Mutations in a minibinder against a LeuA allosteric domain

The target was the 2-isopropylmalate synthase LeuA allosteric (dimerisation) domain-containing protein from Opitutae.

Target sequence: MNKYLKGEESAIELIAYRVTVSDQVDLGRIVSEASVQIKVGDTVHHTVAEASGPVDALNEALNKAIAPVFPEIKDVRLRDFKVRILENKQGTDAIIRVHIESTDGDSIWGTVGASDNIIAAAWEALLDSVEYKIQLSRS

Starting binder: DEEEEEEEIEEVVRRVPKAFADDAKLEPVFLRIRRILRKKGKKPRRITIEFEHVKEGNENLIRISVTVQNDNGEESTYRYVIDSKGRLRRLRQ

Structure prediction before any mutation:
């Protein structure tokens, strides 16, 4: 995990995200969709993606939103996605940790998000993965 | 009757964040909701679970909505919020 960010010009701001999972009972399938709204500099980007799972959909929507500004992320793909649920003995402070392994074909790196819900934890890990690649490409 | 349904759906929703952790656990969540609705005489055609990031003041919240479309055209929505401490609260219409 690499948490070194420059405090300036790393400016991807989360405005909103939405993840939708639909069980189409009469068709026997489950569909995931995500929308992402982020601000990069003065510009707001709003994208949508469908995928086989909610984290994949979120990742695709995020990448669509930032690729026009940061083309270096176009080669980034998820290699692995693992979730661990950490509960204390009281059972009142369950933490979900999401570990994402990413590659651009040359390097492999991991990021971790942690939250009381999986979507927030996944978002943290996905955004950190993208920011790591951007910072690496521009250093 | 609808109050009992809401309570049973809430019990499922409490487990949704962990179930999304594993794609294999998504189908059991929907199967359980189908069972709850069928026990009440409903015939769901589509069940949608939506997670939405909401910012209220300094607090980041997650809003969860469960929308059920039945084969007779009736639709119900159950709304919840997860606060910054991870507590789930039901929102009433």
């Amino acid at each position: 995990m690499n948490k070194y960010l420059k405090g300036e010009e790393s400016a991807i701001e989360l405005i909103a995200y939405r993840v939708t999972v639909s069980d189409q009972v009469d068709l026997g399938r489950i569909v995931s969709e995500a929308s992402v709204q982020i601000k990069v500099g003065d510009t707001v980007h709003h994208t949508v993606a469908e995928a086989s799972g909610p984290v994949d959909a979120l990742n695709e929507a995020l990448n669509k939103a930032i690729a026009p500004v940061f083309p270096e992320i176009k080669d980034v793909r998820l290699r692995d996605f693992k979730v661990r649920i950490l509960e204390n003995k009281q059972g009142t402070d369950a933490i979900i940790r999401v570990h994402i392994e990413s590659t651009d074909g040359d390097s492999i790196w991991g990021t971790v998000g942690a939250s009381d819900n999986i979507i927030a934890a996944a978002w943290e890990a996905l955004l950190d993965s993208v920011e790591y690649k951007i910072q690496l490409s521009r250093s | 009757d609808e109050e009992e349904e809401e309570e049973e759906i809430e019990e499922v929703v409490r487990r949704v964040p962990k179930a999304f952790a594993d794609d294999a656990k998504l189908e059991p969540v929907f199967l359980r909701i189908r069972r709850i609705l069928r026990k009440k005489g409903k015939k769901p055609r589509r069940i949608t679970i939506e997670f939405e990031h909401v910012k209220e003041g300094n607090e980041n919240l997650i809003r969860i909505s469960v929308t059920v479309q039945n084969d007779n055209g009736e639709e119900s929505t159950y709304r919840y919020v997860i606060d910054s401490k991870g507590r789930l609260r039901r929102l009433r219409q």

All structures and effects on binding described here were computed, and none was tested by experiment.

1. For this binder, R46N was predicted to be binding-neutral. On the binder's first strand, Arg46 had only grazed target residues Ser22 to Val25, and asparagine did the same. The long, charged side chain appeared dispensable, and the starting design remained the incumbent, the best design so far.

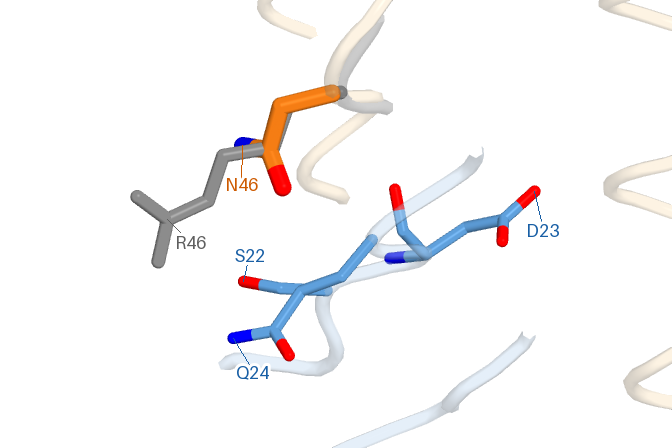
R46N beside target Ser22, Asp23 and Gln24, with the old side chain in gray, the new in orange and target residues in blue. Each close-up shows one of several predicted models, with close polar atoms joined by dashes; some don't hold up in repeat predictions, and the text doesn't count them.

2. Relative to the incumbent, I49M/E52W made a far poorer predicted binder. In the first strand, Ile49 had formed a backbone hydrogen bond with target Val21, and Glu52 a salt bridge with target Arg18. The mutant could not be placed reliably on the target and was discarded. Tryptophan cannot replace that charge pairing, but neither mutation was tested alone.

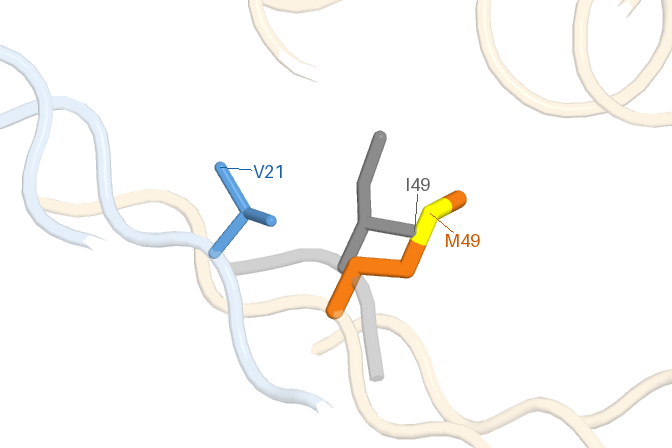
I49M with target Val21.

3. The next mutation, R34V, left predicted binding about the same. Arg34, in the binder's second helix, had formed a salt bridge with target Asp23 and rested against Val25. Valine kept only the latter contact, while binder Ile47 also reached Val25. Nonpolar contact may have offset the lost bridge. The incumbent stood.

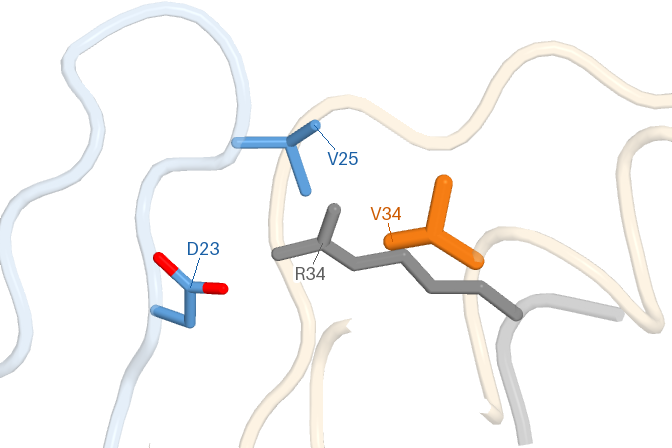
R34V with target Asp23 and Val25.

4. Following A19F, the binder was predicted to bind more strongly. Neither alanine nor phenylalanine at this first-helix position touched the target consistently, although binder Ala21 gained a contact with target Phe81. Any benefit was probably indirect, and this mutant became the incumbent.

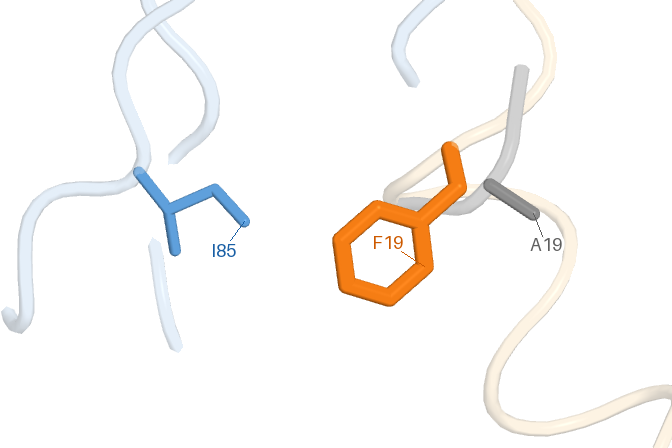
A19F with target Ile85.

5. For this binder, R38N/I49F improved predicted binding and was carried forward. Asn38, in the second helix, gave up arginine's marginal contact with target Val25, while Phe49 preserved the backbone bond to Val21. Elsewhere, binder Leu26 met target Ile30 and binder Thr48 lay against Ser22, though the recent Phe81 contact disappeared. The larger ring may have adjusted the binder's packing, but credit could not be divided between the mutations.

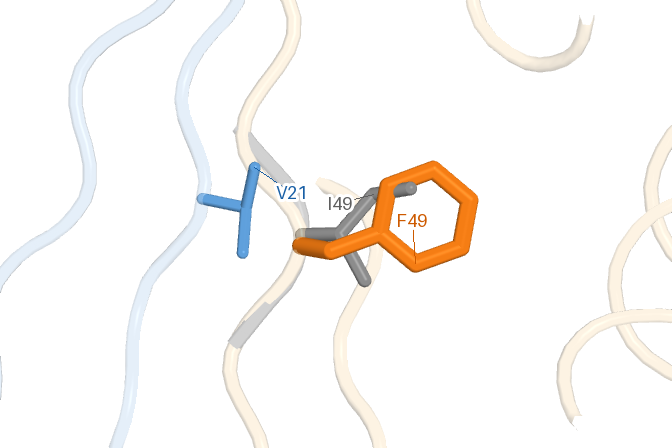
I49F with target Val21.

6. Compared with the new incumbent, F51L/S84E gave a poorer predicted binder and was not kept. Leu51, in the first strand, retained phenylalanine's backbone bond to target Val19 and its contact with Ile119. Glu84 brought a previously uninvolved loop position to the edge of target Asp116, where like charges might repel. Binder His53 also lost touch with target Leu14. This mutant alone could not show which mutation mattered.

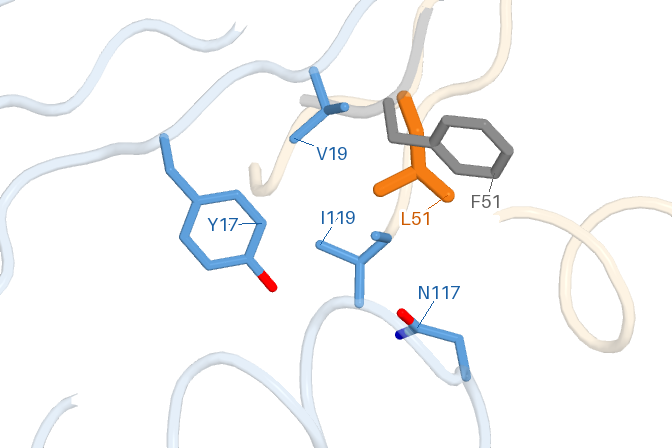
F51L with target Tyr17, Val19, Asn117 and Ile119.

7. Taken alone, F51L also hurt predicted binding, so Glu84 was not needed for a decline. Leucine again kept the links to target Val19 and Ile119, but binder Glu50 parted from target Thr20 and binder Ile62 from Tyr17. New hydrogen bonds elsewhere did not compensate. The broad aromatic ring probably filled this hydrophobic site better, and Phe51 stayed.

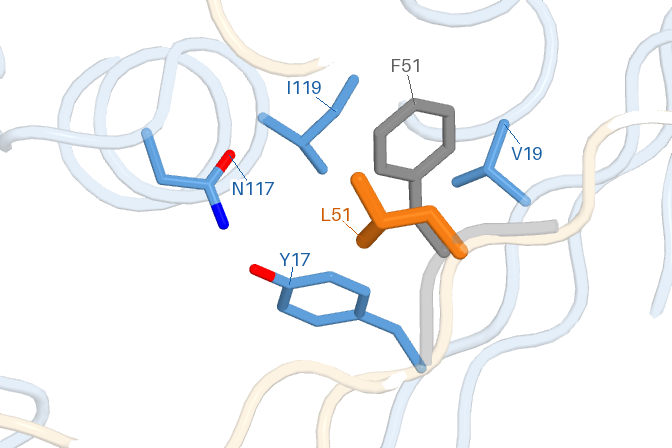
F51L with target Tyr17, Val19, Asn117 and Ile119.

8. Following V54R, the binder was expected to bind about as strongly as before. Val54, in the first strand, had made no lasting target contact. Arginine reached target Ala16 but also placed its positive charge near target Arg18. Added contact and repulsion may have cancelled, and the incumbent was unchanged.

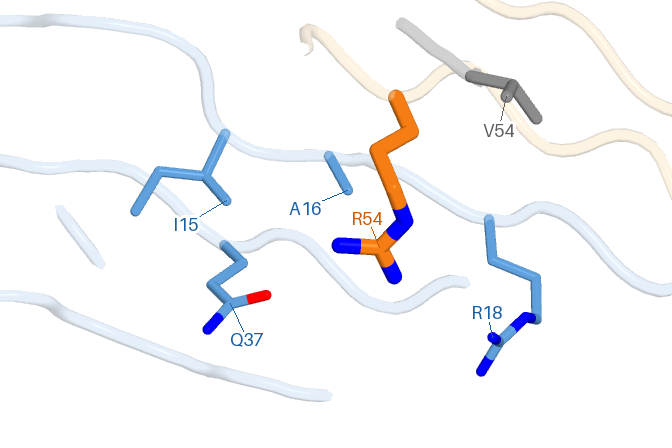
V54R with target Ile15, Ala16, Arg18 and Gln37.

9. For this binder, P17N/R34S/F49Q greatly hindered predicted binding and was dropped. In the first helix, Asn17 replaced proline's glancing contacts with hydrogen bonds to target Asp116, Asn117 and Ile118. Ser34 lost arginine's hold on both Asp23 and Val25, while Gln49 kept the backbone bond to Val21. Replacing a large hydrophobic residue with a polar one at position 49 may have been costly, though it was not isolated. The added hydrogen bonds did not rescue the combination.

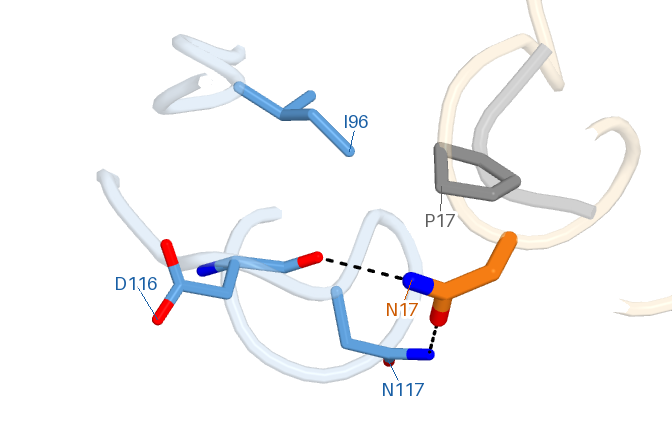
P17N with target Ile96, Asp116 and Asn117.

10. Relative to the incumbent, R45K/F51L/E74S made a poorer predicted binder and was set aside. Lys45, in the first strand, kept arginine's backbone bond to target Val25 and still lay against Asp26, but lost the backbone bond to that residue. Position 74, in the third strand, had no regular target contact in either form. Leu51 still touched Ile119, and its earlier cost could account for the result.

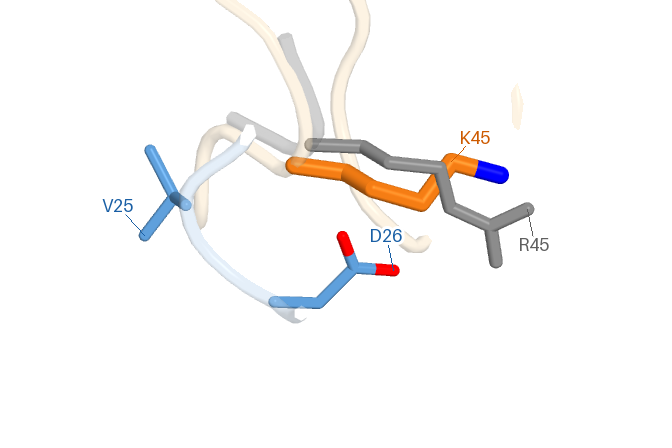
R45K with target Val25 and Asp26.

11. The single mutation F20Q hurt predicted binding. Phe20, in the first helix, had nestled against target Val21, Pro54 and Ile118, whereas glutamine merely brushed Gly53 and Pro54. The binder shifted position, and its Lys18 lost target Ile85 and Glu87. The ring apparently anchored the helix on a nonpolar patch ill suited to an amide, and Phe20 was retained.

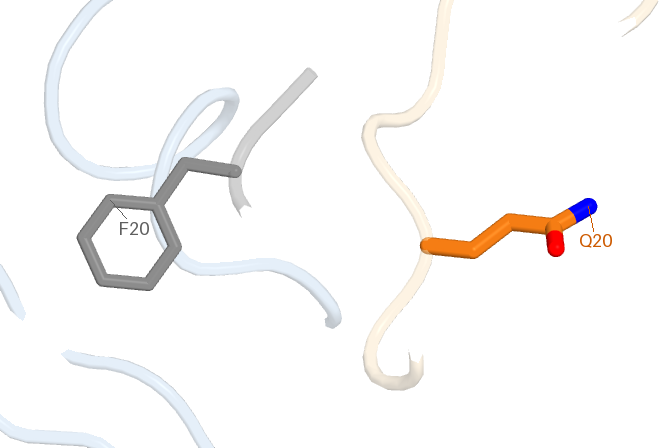
F20Q, with the old binder superimposed on the new pose and no target residue near enough to be drawn.

12. Following R45K alone, predicted binding was about as strong as before. Lysine preserved the backbone bonds to target Val25 and Asp26 and still rested against Asp26. Either long, basic side chain seemed adequate, which further implicated Leu51 in the tenth mutant. The incumbent remained.

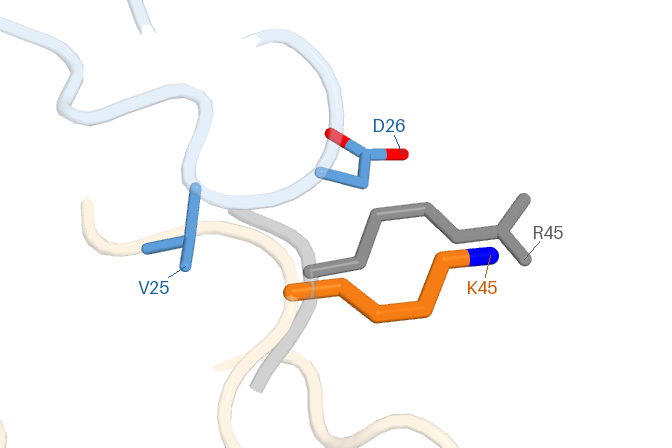
R45K with target Val25 and Asp26.

13. For this binder, F51A hindered predicted binding and was rejected. Alanine maintained the backbone bond to target Val19 but no longer reached Ile119. Together with the leucine mutants, this suggested that strand pairing was not enough here, and that a large side chain was needed as well.

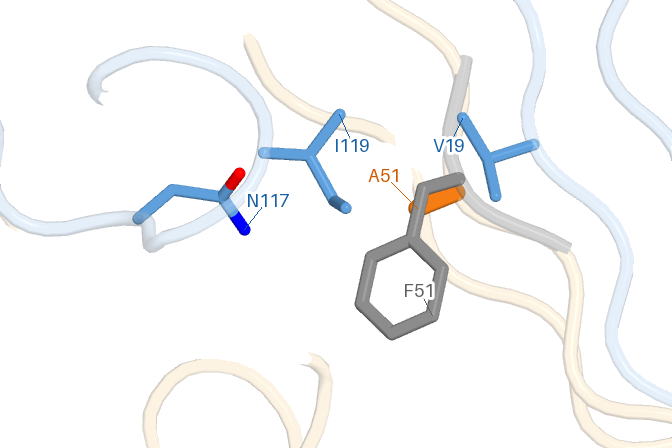
F51A with target Val19, Asn117 and Ile119.

14. Relative to the incumbent, R46E made a roughly equivalent predicted binder and was not adopted. In this background, Arg46 lay against target Gln24 and formed a salt bridge with Asp26, whereas glutamate only skimmed the target. Tolerance of charge reversal, like that of asparagine earlier, implied that the side chain contributed little.

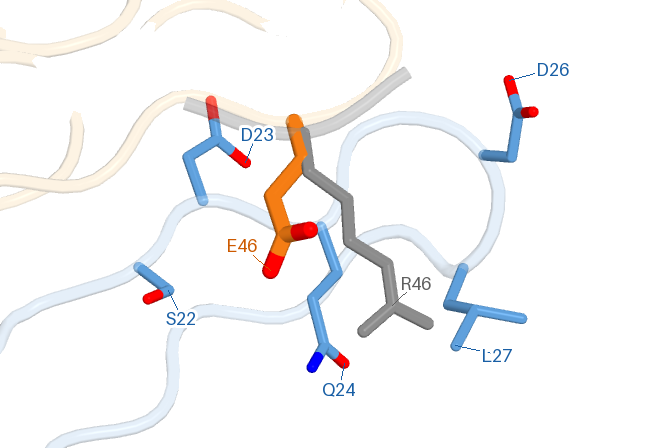
R46E with target Ser22, Asp23, Gln24, Asp26 and Leu27.

15. The pair F30L/F49Y hurt predicted binding and was discarded. Binder Phe30, in the second helix, had covered target Val21, Ser22, Asp23 and Ile30, of which leucine reached only Val21 and Ile30. Tyr49 kept its backbone bond to Val21 and added contact with that residue. Reduced coverage was a plausible cause, although the tyrosine hydroxyl could not be excluded.

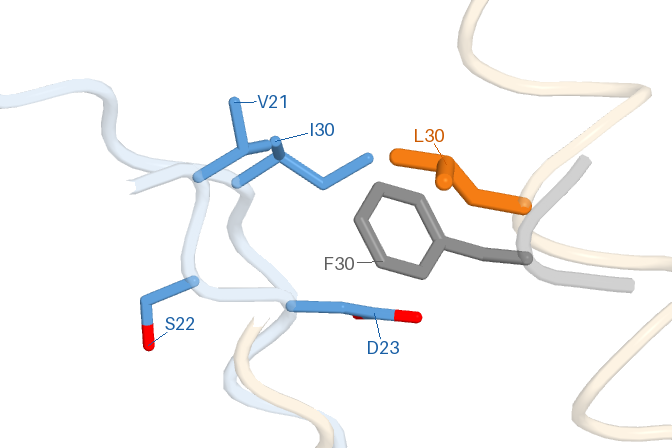
F30L with target Val21, Ser22, Asp23 and Ile30.

16. Following F30I, the binder was predicted to bind far more weakly. Isoleucine touched target Asp23 and Ile30 but missed Val21 and Ser22, and binder Arg34 lost contact with Val25. As with leucine, a smaller aliphatic group seemed unable to replace the flat ring; isoleucine's branching near the backbone also suits a helix less well. Phe30 stayed.

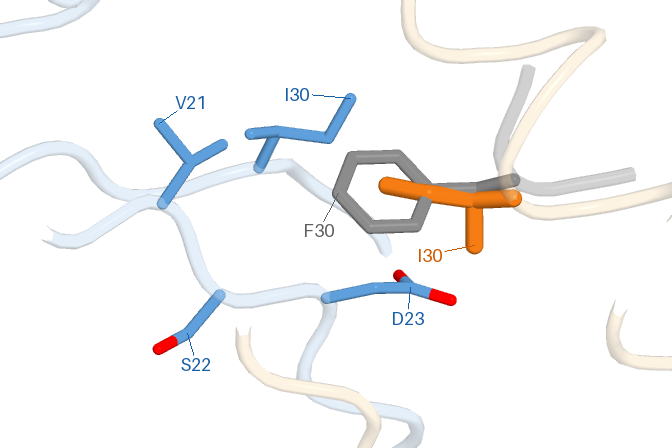
F30I with target Val21, Ser22, Asp23 and Ile30.

17. For this binder, A21G/R45K/I62K helped predicted binding and was adopted. In the second strand, Lys62 exchanged isoleucine's contacts with target Tyr17 and Asn117 for a hydrogen bond to Ser115 and a salt bridge with Asp116. Binder Lys55 gained a backbone bond to target Ile15, extending the strand pairing. Gly21, in a loop, stayed as peripheral as alanine, and Lys45 lost the backbone bond to Asp26. Since R45K alone had been neutral, the new charge pair was an attractive explanation, but I62K was never separated from A21G.

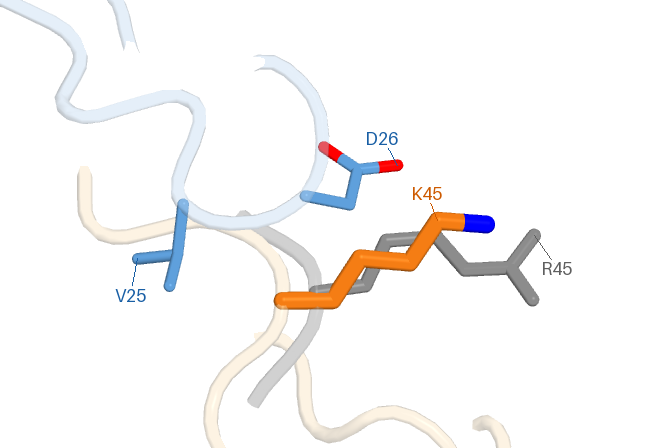
R45K with target Val25 and Asp26.

This last mutant was the best overall. It carried A19F/A21G/R38N/R45K/I49F/I62K, had a confidently modeled interface, and was predicted to bind far better than the starting design.

Final binder: DEEEEEEEIEEVVRRVPKFFGDDAKLEPVFLRIRRILNKKGKKPKRITFEFEHVKEGNENLKRISVTVQNDNGEESTYRYVIDSKGRLRRLRQ

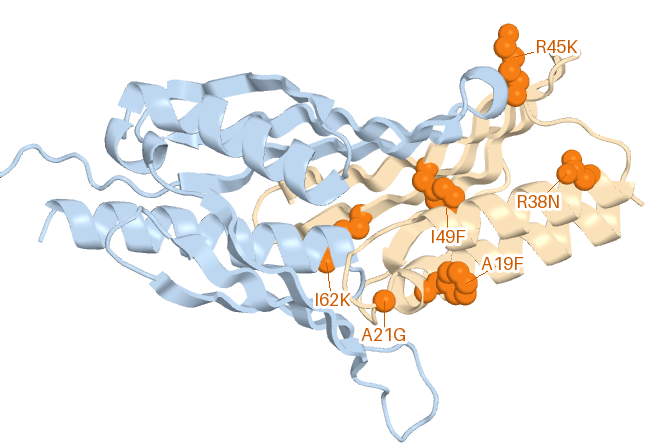
The final complex, with the target in pale blue, the binder in pale orange and side chains differing from the start as orange spheres.

The predictions favored a binder whose first strand paired with the target backbone from Ile15 to Val25, supported by large aromatic side chains. The clearest preferences were for binder Phe20 near target Ile118, Phe30 across target Val21 to Asp23 and Ile30, and Phe51 against target Ile119. Smaller or polar replacements at these positions all fared worse, even where backbone bonds survived. Phenylalanine was also favored at binder position 19, probably indirectly, and at 49, although the evidence there came only from combined mutations.

Among charged residues, the best model placed binder Lys62 by target Asp116 and kept Glu50 and Glu52 against target Arg18, though none was tested singly. The binder's salt bridges from positions 34 and 46 were each expendable, and position 45 accepted arginine or lysine. Above all, the predictions favored keeping the aromatic anchors, and gave no support to giving them up for added polar contacts.